The starting design is an 88-residue helical minibinder, set against a DUF4920 domain-containing protein from an Acidobacteriota bacterium.

Target: MIRPASQRVLLSLCALLALVPAARAAEETFGAGVTLTEPTPIARLLAEPDAWVGKRVRVEGKVADVCQMKGCWMEVAESAEARIRVKVEDGVIVFPKDATGRQAVAEGVVESISMSREQYVGWMSHLAEEQGKTFDAAQVGDGPFRLLQLRGEGARLE

Starting binder: DDDEKDEEIKQIMEKMMEDFKQAFARKSKKYSGVEDKQKLFDKFSKKFLRKFEKMLKNSGLSPEEIEDYLKQFQKQADFFFIFVLLRH

Computed backbone of the complex, before any changes:
Amino acid sequence: MIRPASQRVLLSLCALLALVPAARAAEETFGAGVTLTEPTPIARLLAEPDAWVGKRVRVEGKVADVCQMKGCWMEVAESAEARIRVKVEDGVIVFPKDATGRQAVAEGVVESISMSREQYVGWMSHLAEEQGKTFDAAQVGDGPFRLLQLRGEGARLE
Amino acid sequence: DDDEKDEEIKQIMEKMMEDFKQAFARKSKKYSGVEDKQKLFDKFSKKFLRKFEKMLKNSGLSPEEIEDYLKQFQKQADFFFIFVLLRH
């Protein structure tokens, strides 16, 4: 029969597993942090963009995407349809490139970016290409072509 | 011939476009909002368009050919601006 050494190895392995703390992602604060206490649903921003442009808001959700070049934007999602980009100045705030899936709170000013149809198709085609997909320009309606984003001033990632 | 002239103009346009992109990128960092960056873009694109138009007028081109090259320059600048606002 095998010596008690196999029991000591098993017990040592169990003890090592018991000593591994339950690690959770540390909370990280960016920029001026988050000062607003009341979140605004992203769906409300998207439904009434003209009512919100220029206003300072707090949004919450999961990080759906992060800029892989300079970390200068992240996309915060409440759902597949309720998503908004939080754009910061290059080098002022840097979002972690591996932040996808983390909970986020972001604060900033709502901005609208108006585009021609040609600009919108070009931008959407570019995004699709980055994901190995094609963009069907025939499905593009008559407009207006506006993208809503948050000019980020602070954030908290969990 | 016309193909050689077109290639020469396209090379100049590419050089001017790169100069525009670098100048705009450096200056735009001083502004945080889309509205202020838009105003800067309009100023810089108009400045570079005037420089390019002046060069084109000295190249023996028809007014229609000049307008076509200016539209190409403006289109490239417009796409660059959108990517600056959304990508970076």

All structures and outcomes here are predictions from a structural model and remain unverified by experiment.

The end of the binder's third helix lies across target strands and a target helix. Binder Ile82, Phe83, Leu85 and Leu86 cover a surface formed by target Ile113, Met115, Gln119, Trp123, His126 and Leu147, while binder Arg87 pairs with target Glu130. From the second helix, binder Val34 meets target Glu111 and Ile113, and binder Lys37 forms a salt bridge with target Glu89. This is our first working design. Mutations always refer to the binder.

The first candidate, p.Met16Leu, leaves predicted affinity about the same. Neither side chain at this first-helix position keeps steady contact with the target, and methionine stays.

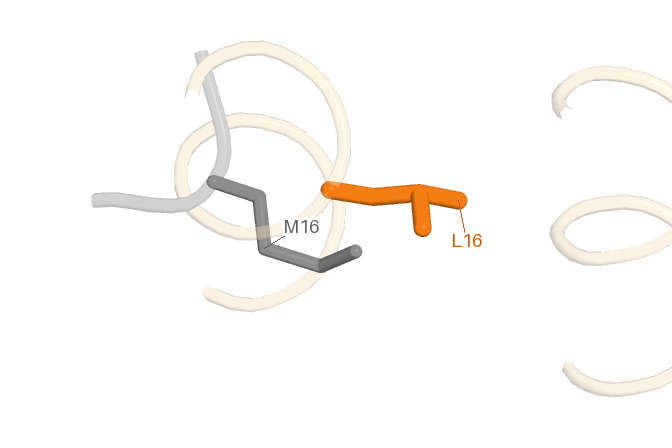
The site of p.Met16Leu, with the old side chain gray and the new one orange; target residues, blue in the close-ups, are too distant to appear. Throughout, dashed lines are the polar contacts of just the one model drawn; the text counts only contacts that most of the models share.

With p.Leu86Ile + p.His88Gly, the modelled interface improves. Ile86 keeps leucine's packing against target Trp123 and Leu147, leaves Ile113 and rests against Arg85. The terminal glycine gives up histidine's contact with target Met69 and its backbone hydrogen bond to target Lys87. We cannot credit either mutation separately, and both enter the working design.

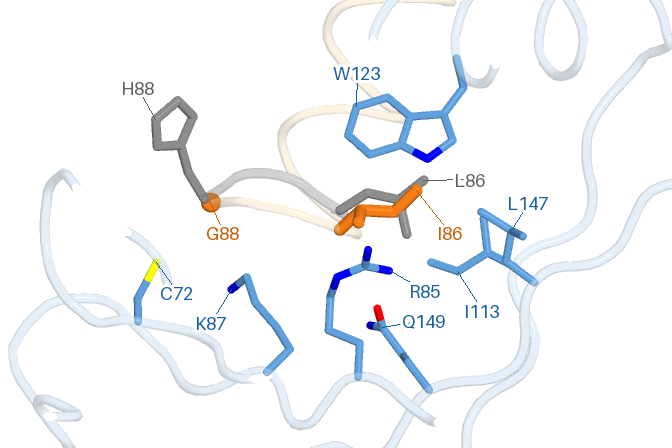
The mutations p.Leu86Ile + p.His88Gly among target Arg85, Lys87, Ile113, Trp123 and Leu147.

The candidate p.Leu85Tyr is predicted to bind far worse. Leucine packs against target Ile113, whereas tyrosine only grazes it, and binder Phe79 and Ile82 also lose some packing. The ring is probably too bulky for the helix to sit properly, so leucine remains.

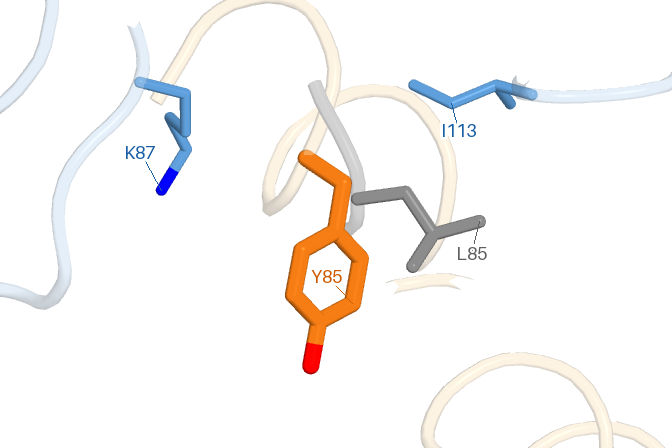
The mutation p.Leu85Tyr beside target Lys87 and Ile113.

Predicted affinity increases with p.Gly33Lys, in the loop before the second helix. Both glycine and lysine merely brush target Glu111 and Arg151, so the contacts do not explain the gain. Lys33 joins the working design.

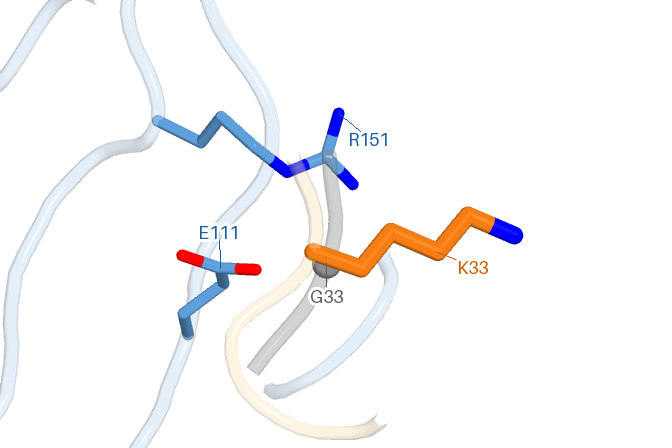
The mutation p.Gly33Lys near target Glu111 and Arg151.

Next, p.Phe24Tyr + p.Arg87Phe gives a much poorer predicted binder. Position 24 has no stable target contact with either ring. Phe87 lies against target Trp73 and Trp123, as arginine does, but cannot pair with Glu130. Position 87 is the likelier cause, though it is not isolated here. Both mutations are dropped.

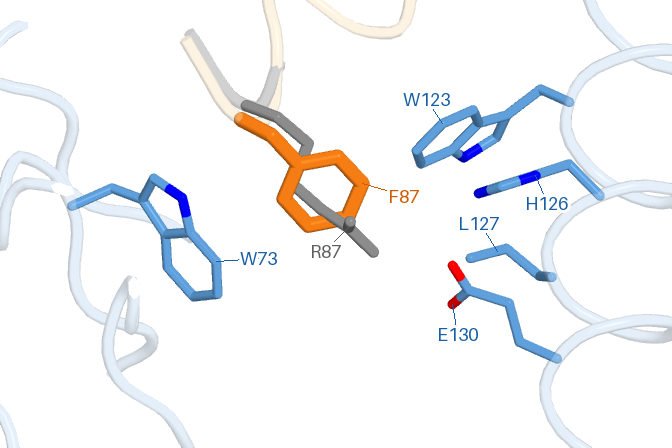
The mutation p.Arg87Phe with target Trp73, Trp123 and Glu130.

The loop mutation p.Ser32Lys is about level by the score. Like serine, lysine only skims target Glu89, Glu111 and Arg151, forming no salt bridge despite the nearby acids. Serine is retained.

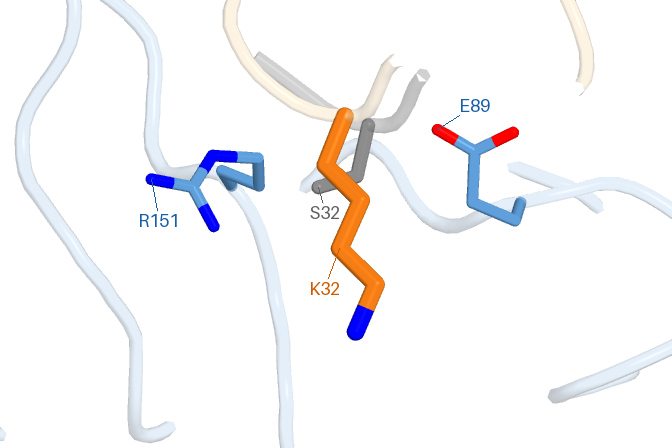
The mutation p.Ser32Lys near target Glu89 and Arg151.

For p.Phe48Tyr + p.Arg87Glu, the modelled interface neither improves nor deteriorates appreciably. Position 48, in the second helix, has no lasting target contact. Glu87 trades the salt bridge to target Glu130 for one to target Arg85 and hydrogen-bonds to Trp73, while binder Lys29 gains a salt bridge with target Asp90. Gains and losses may cancel, and the pair is not adopted.

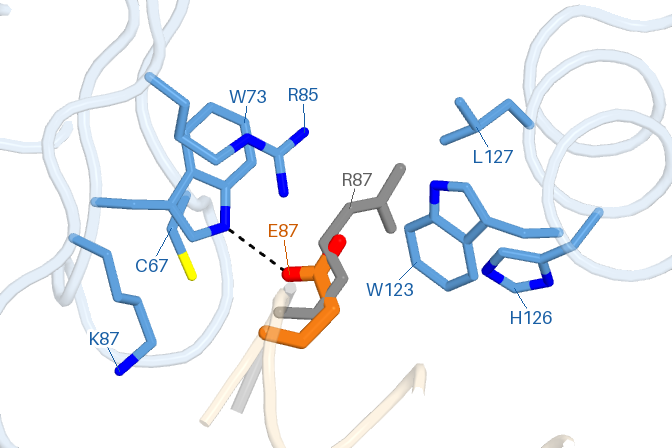
The mutation p.Arg87Glu among target Trp73, Arg85, Lys87 and Trp123.

Predicted affinity decreases with p.Lys37Leu + p.Arg87Ile. Leu37 loses the salt bridge to target Glu89. Ile87 still touches target Trp123 but loses Trp73 and Glu130. Either mutation could be responsible, and neither is kept.

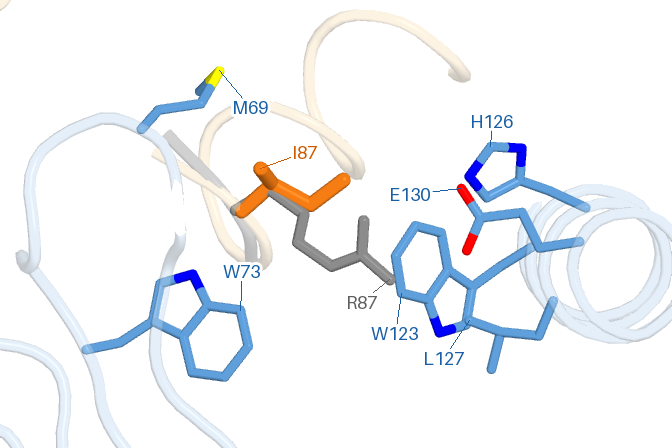
The mutation p.Arg87Ile with target Trp73, Trp123 and Glu130.

The candidate p.Ile86Gln is far inferior by the score. Glutamine hydrogen-bonds to target Arg85 and Gln149 and packs against Ile113, Trp123 and Leu147, but isoleucine's backbone bond to Arg85 is gone. New hydrogen bonds need not repay the cost of confining a long, flexible polar side chain, which may be the problem here. The working design is unchanged.

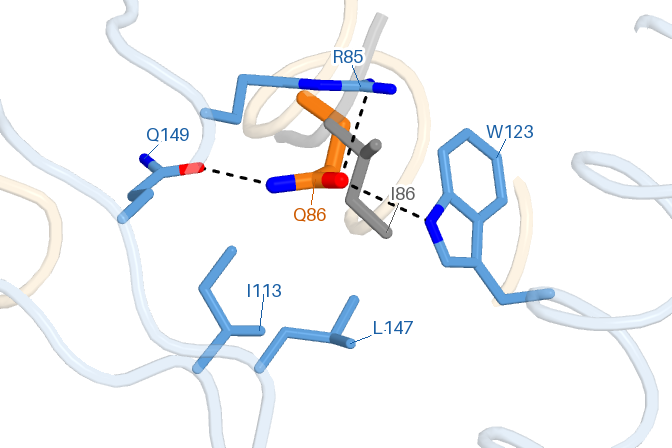
The mutation p.Ile86Gln among target Arg85, Ile113, Trp123, Leu147 and Gln149.

At the same position, p.Ile86Thr is predicted to bind better. Threonine keeps the backbone bond and packing with target Arg85, while giving up Trp123 and Leu147. New backbone hydrogen bonds join binder Leu85 to target Gln149 and binder Gly88 to target Lys87. The smaller side chain plausibly lets the helix end settle against the strands. Thr86 is carried forward.

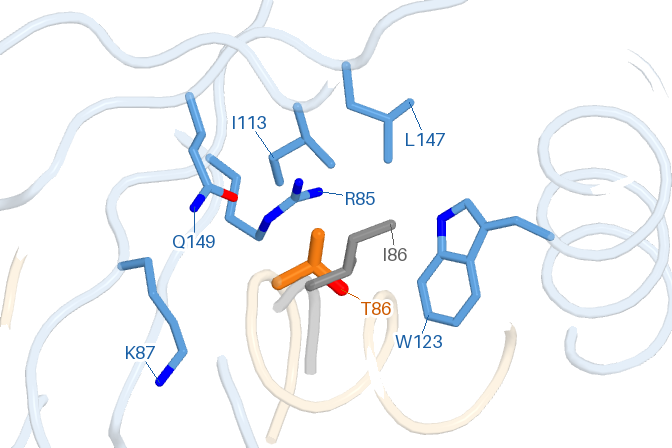
The mutation p.Ile86Thr among target Arg85, Lys87, Trp123, Leu147 and Gln149.

On its own, p.Arg87Glu makes a poorer predicted binder. Glutamate replaces an unfavorable approach to target Arg85 with a salt bridge, but now faces the like charge of Glu130 and loses its hold on Trp73. Binder Thr86 also stops packing against target Arg85. The earlier neutral result came with a second mutation and Ile86, so context probably matters. Arginine stays.

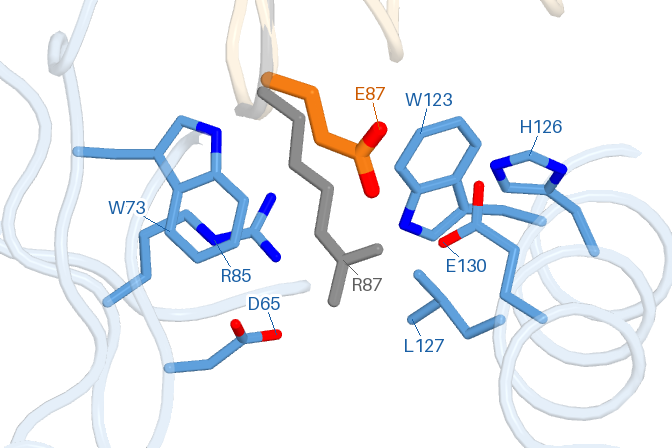
The mutation p.Arg87Glu with target Trp73, Arg85, Trp123 and Glu130.

With p.Ser32Lys + p.Arg87Glu, the modelled interface deteriorates sharply. Lys32 again makes only glancing contact. Glu87 pairs with target Arg85 and hydrogen-bonds to Trp73, but sits near Glu130. Binder Thr86 loses its packing, and binder Asp78 its hydrogen bond to target Gln119. The contacts do not clearly account for the size of the drop, and the pair is discarded.

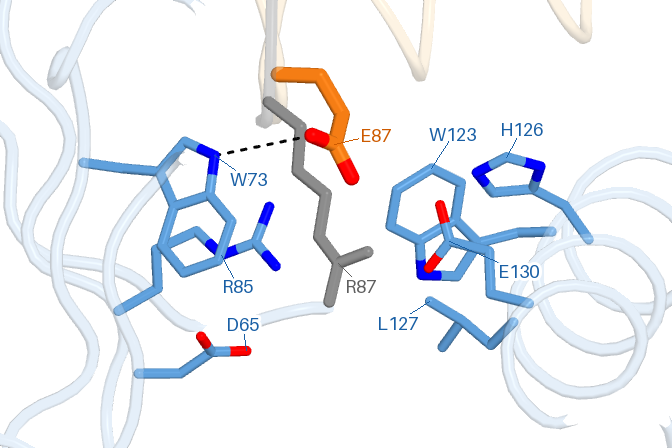
The mutation p.Arg87Glu between target Arg85 and Glu130, with Trp73 and Trp123 nearby.

The third-helix mutation p.Phe79Val is superior by the score. Valine keeps phenylalanine's contacts with target Trp123 and His126 and adds Gly122. Glycine leaves a helix surface flat, so a compact side chain may allow a closer fit. The gain comes even though binder Arg87 loses its salt bridge to target Glu130. Val79 enters the working design.

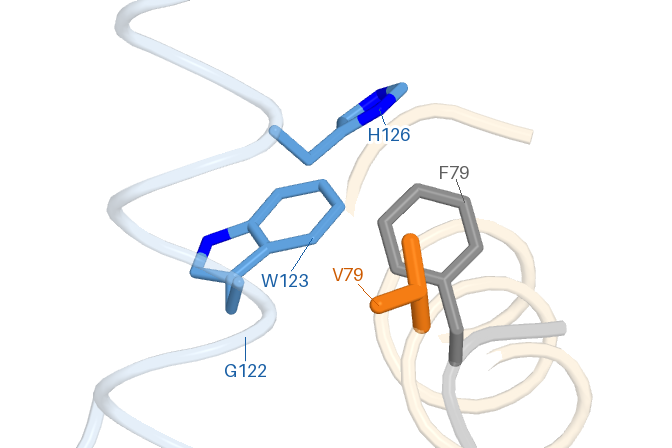
The mutation p.Phe79Val against target Gly122, Trp123 and His126.

The charge reversal p.Glu67Lys is predicted to bind about equally well. This part of the third helix makes no sustained target contact with either residue, and glutamate is kept.

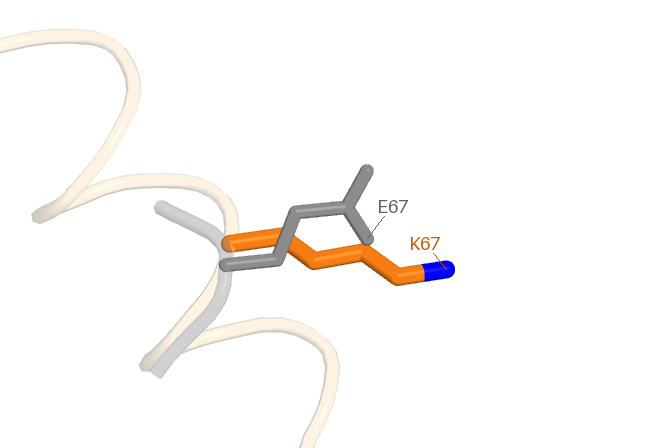
The site of p.Glu67Lys, with no target residue close enough to draw.

With the reversion p.Thr86Ile, predicted affinity decreases steeply. Isoleucine regains target Trp123 and Leu147, and binder Arg87 again pairs with target Glu130. However, the backbone bonds from binder Leu85 and Gly88 disappear, suggesting that seating the helix end matters more than extra hydrophobic contact. Threonine remains.

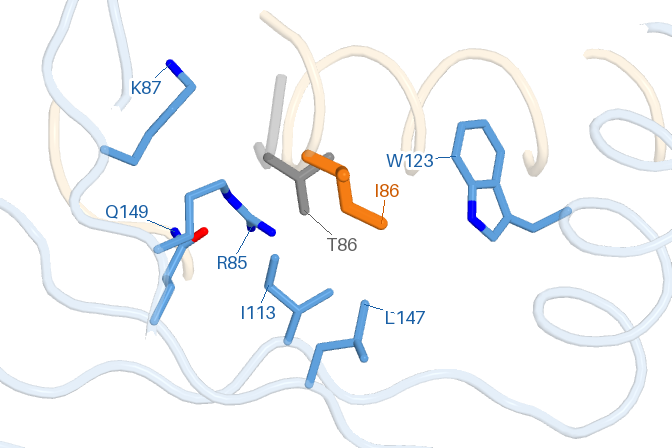
The mutation p.Thr86Ile among target Arg85, Lys87, Trp123, Leu147 and Gln149.

On the current working design, p.Ser32Lys makes no clear difference by the score. Lysine brushes target Glu111 and Arg151 and loses serine's faint contact with Glu89. It is not adopted.

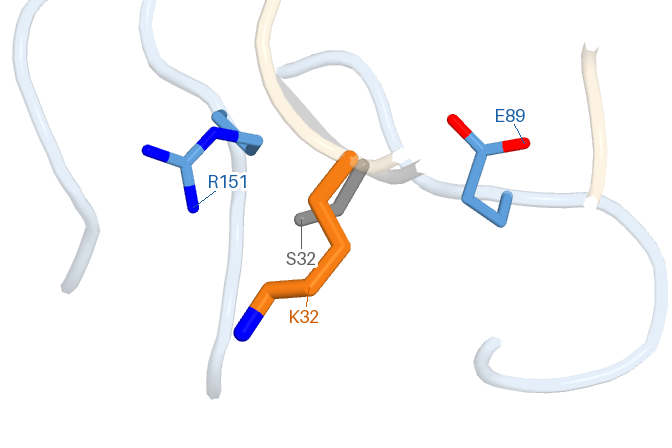
The mutation p.Ser32Lys with target Glu89 and Arg151.

The candidate p.Phe83Lys is a comparable predicted binder. Lysine packs against target Trp123 as phenylalanine does, presumably through its hydrocarbon stem. Binder Arg87 regains target Glu130, while binder Gly88 loses its backbone bond. Phenylalanine stays.

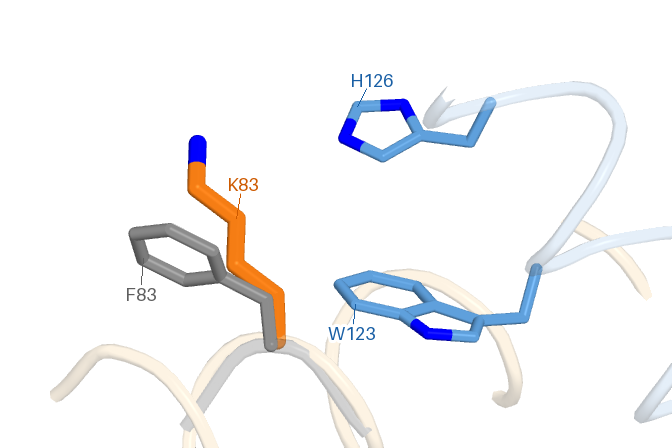
The mutation p.Phe83Lys beside target Trp123 and His126.

The best design overall differs from the start by p.Gly33Lys + p.Phe79Val + p.Leu86Thr + p.His88Gly. It is predicted to bind far better, and its interface is modelled with confidence.

Final binder: DDDEKDEEIKQIMEKMMEDFKQAFARKSKKYSKVEDKQKLFDKFSKKFLRKFEKMLKNSGLSPEEIEDYLKQFQKQADVFFIFVLTRG

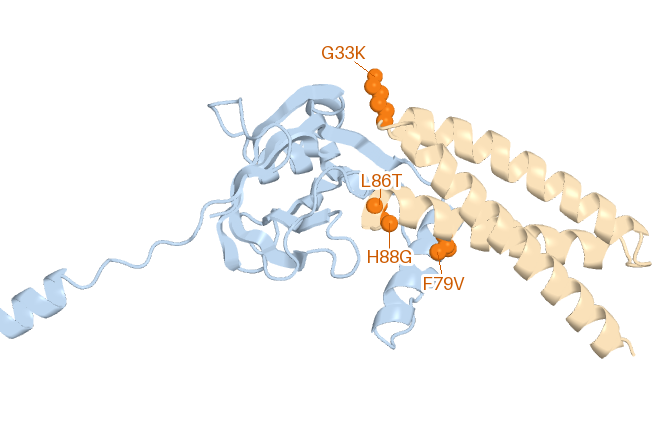
The final complex, with the target pale blue, the binder pale orange and the side chains that differ from the start as orange spheres.

For this target, the predictions favor a closely seated end to the binder's third helix. They favor compact valine at binder position 79 against target Gly122, Trp123 and His126, leucine at 85 against target Ile113, and small threonine at 86, with backbone bonds to target Arg85, Lys87 and Gln149. Arginine at binder position 87, lying against target Trp73, is never bettered, although its salt bridge to target Glu130 appears dispensable. Position 83 accepts phenylalanine or lysine. Lysine at 33 helps for unclear reasons, and glycine at 88 is supported only as part of a pair.

Binder Val34, Lys37, Asp78 and Ile82 also carry the interface, with nonpolar side chains on target Ile113 and Met115 and polar ones at target Glu89 and Gln119, but none is tested alone. The predictions argue against tyrosine at binder position 85, glutamine or isoleucine at 86, and glutamate at 87 alongside Thr86. Hydrophobic replacements at 87 also fare poorly, though only paired mutations test them.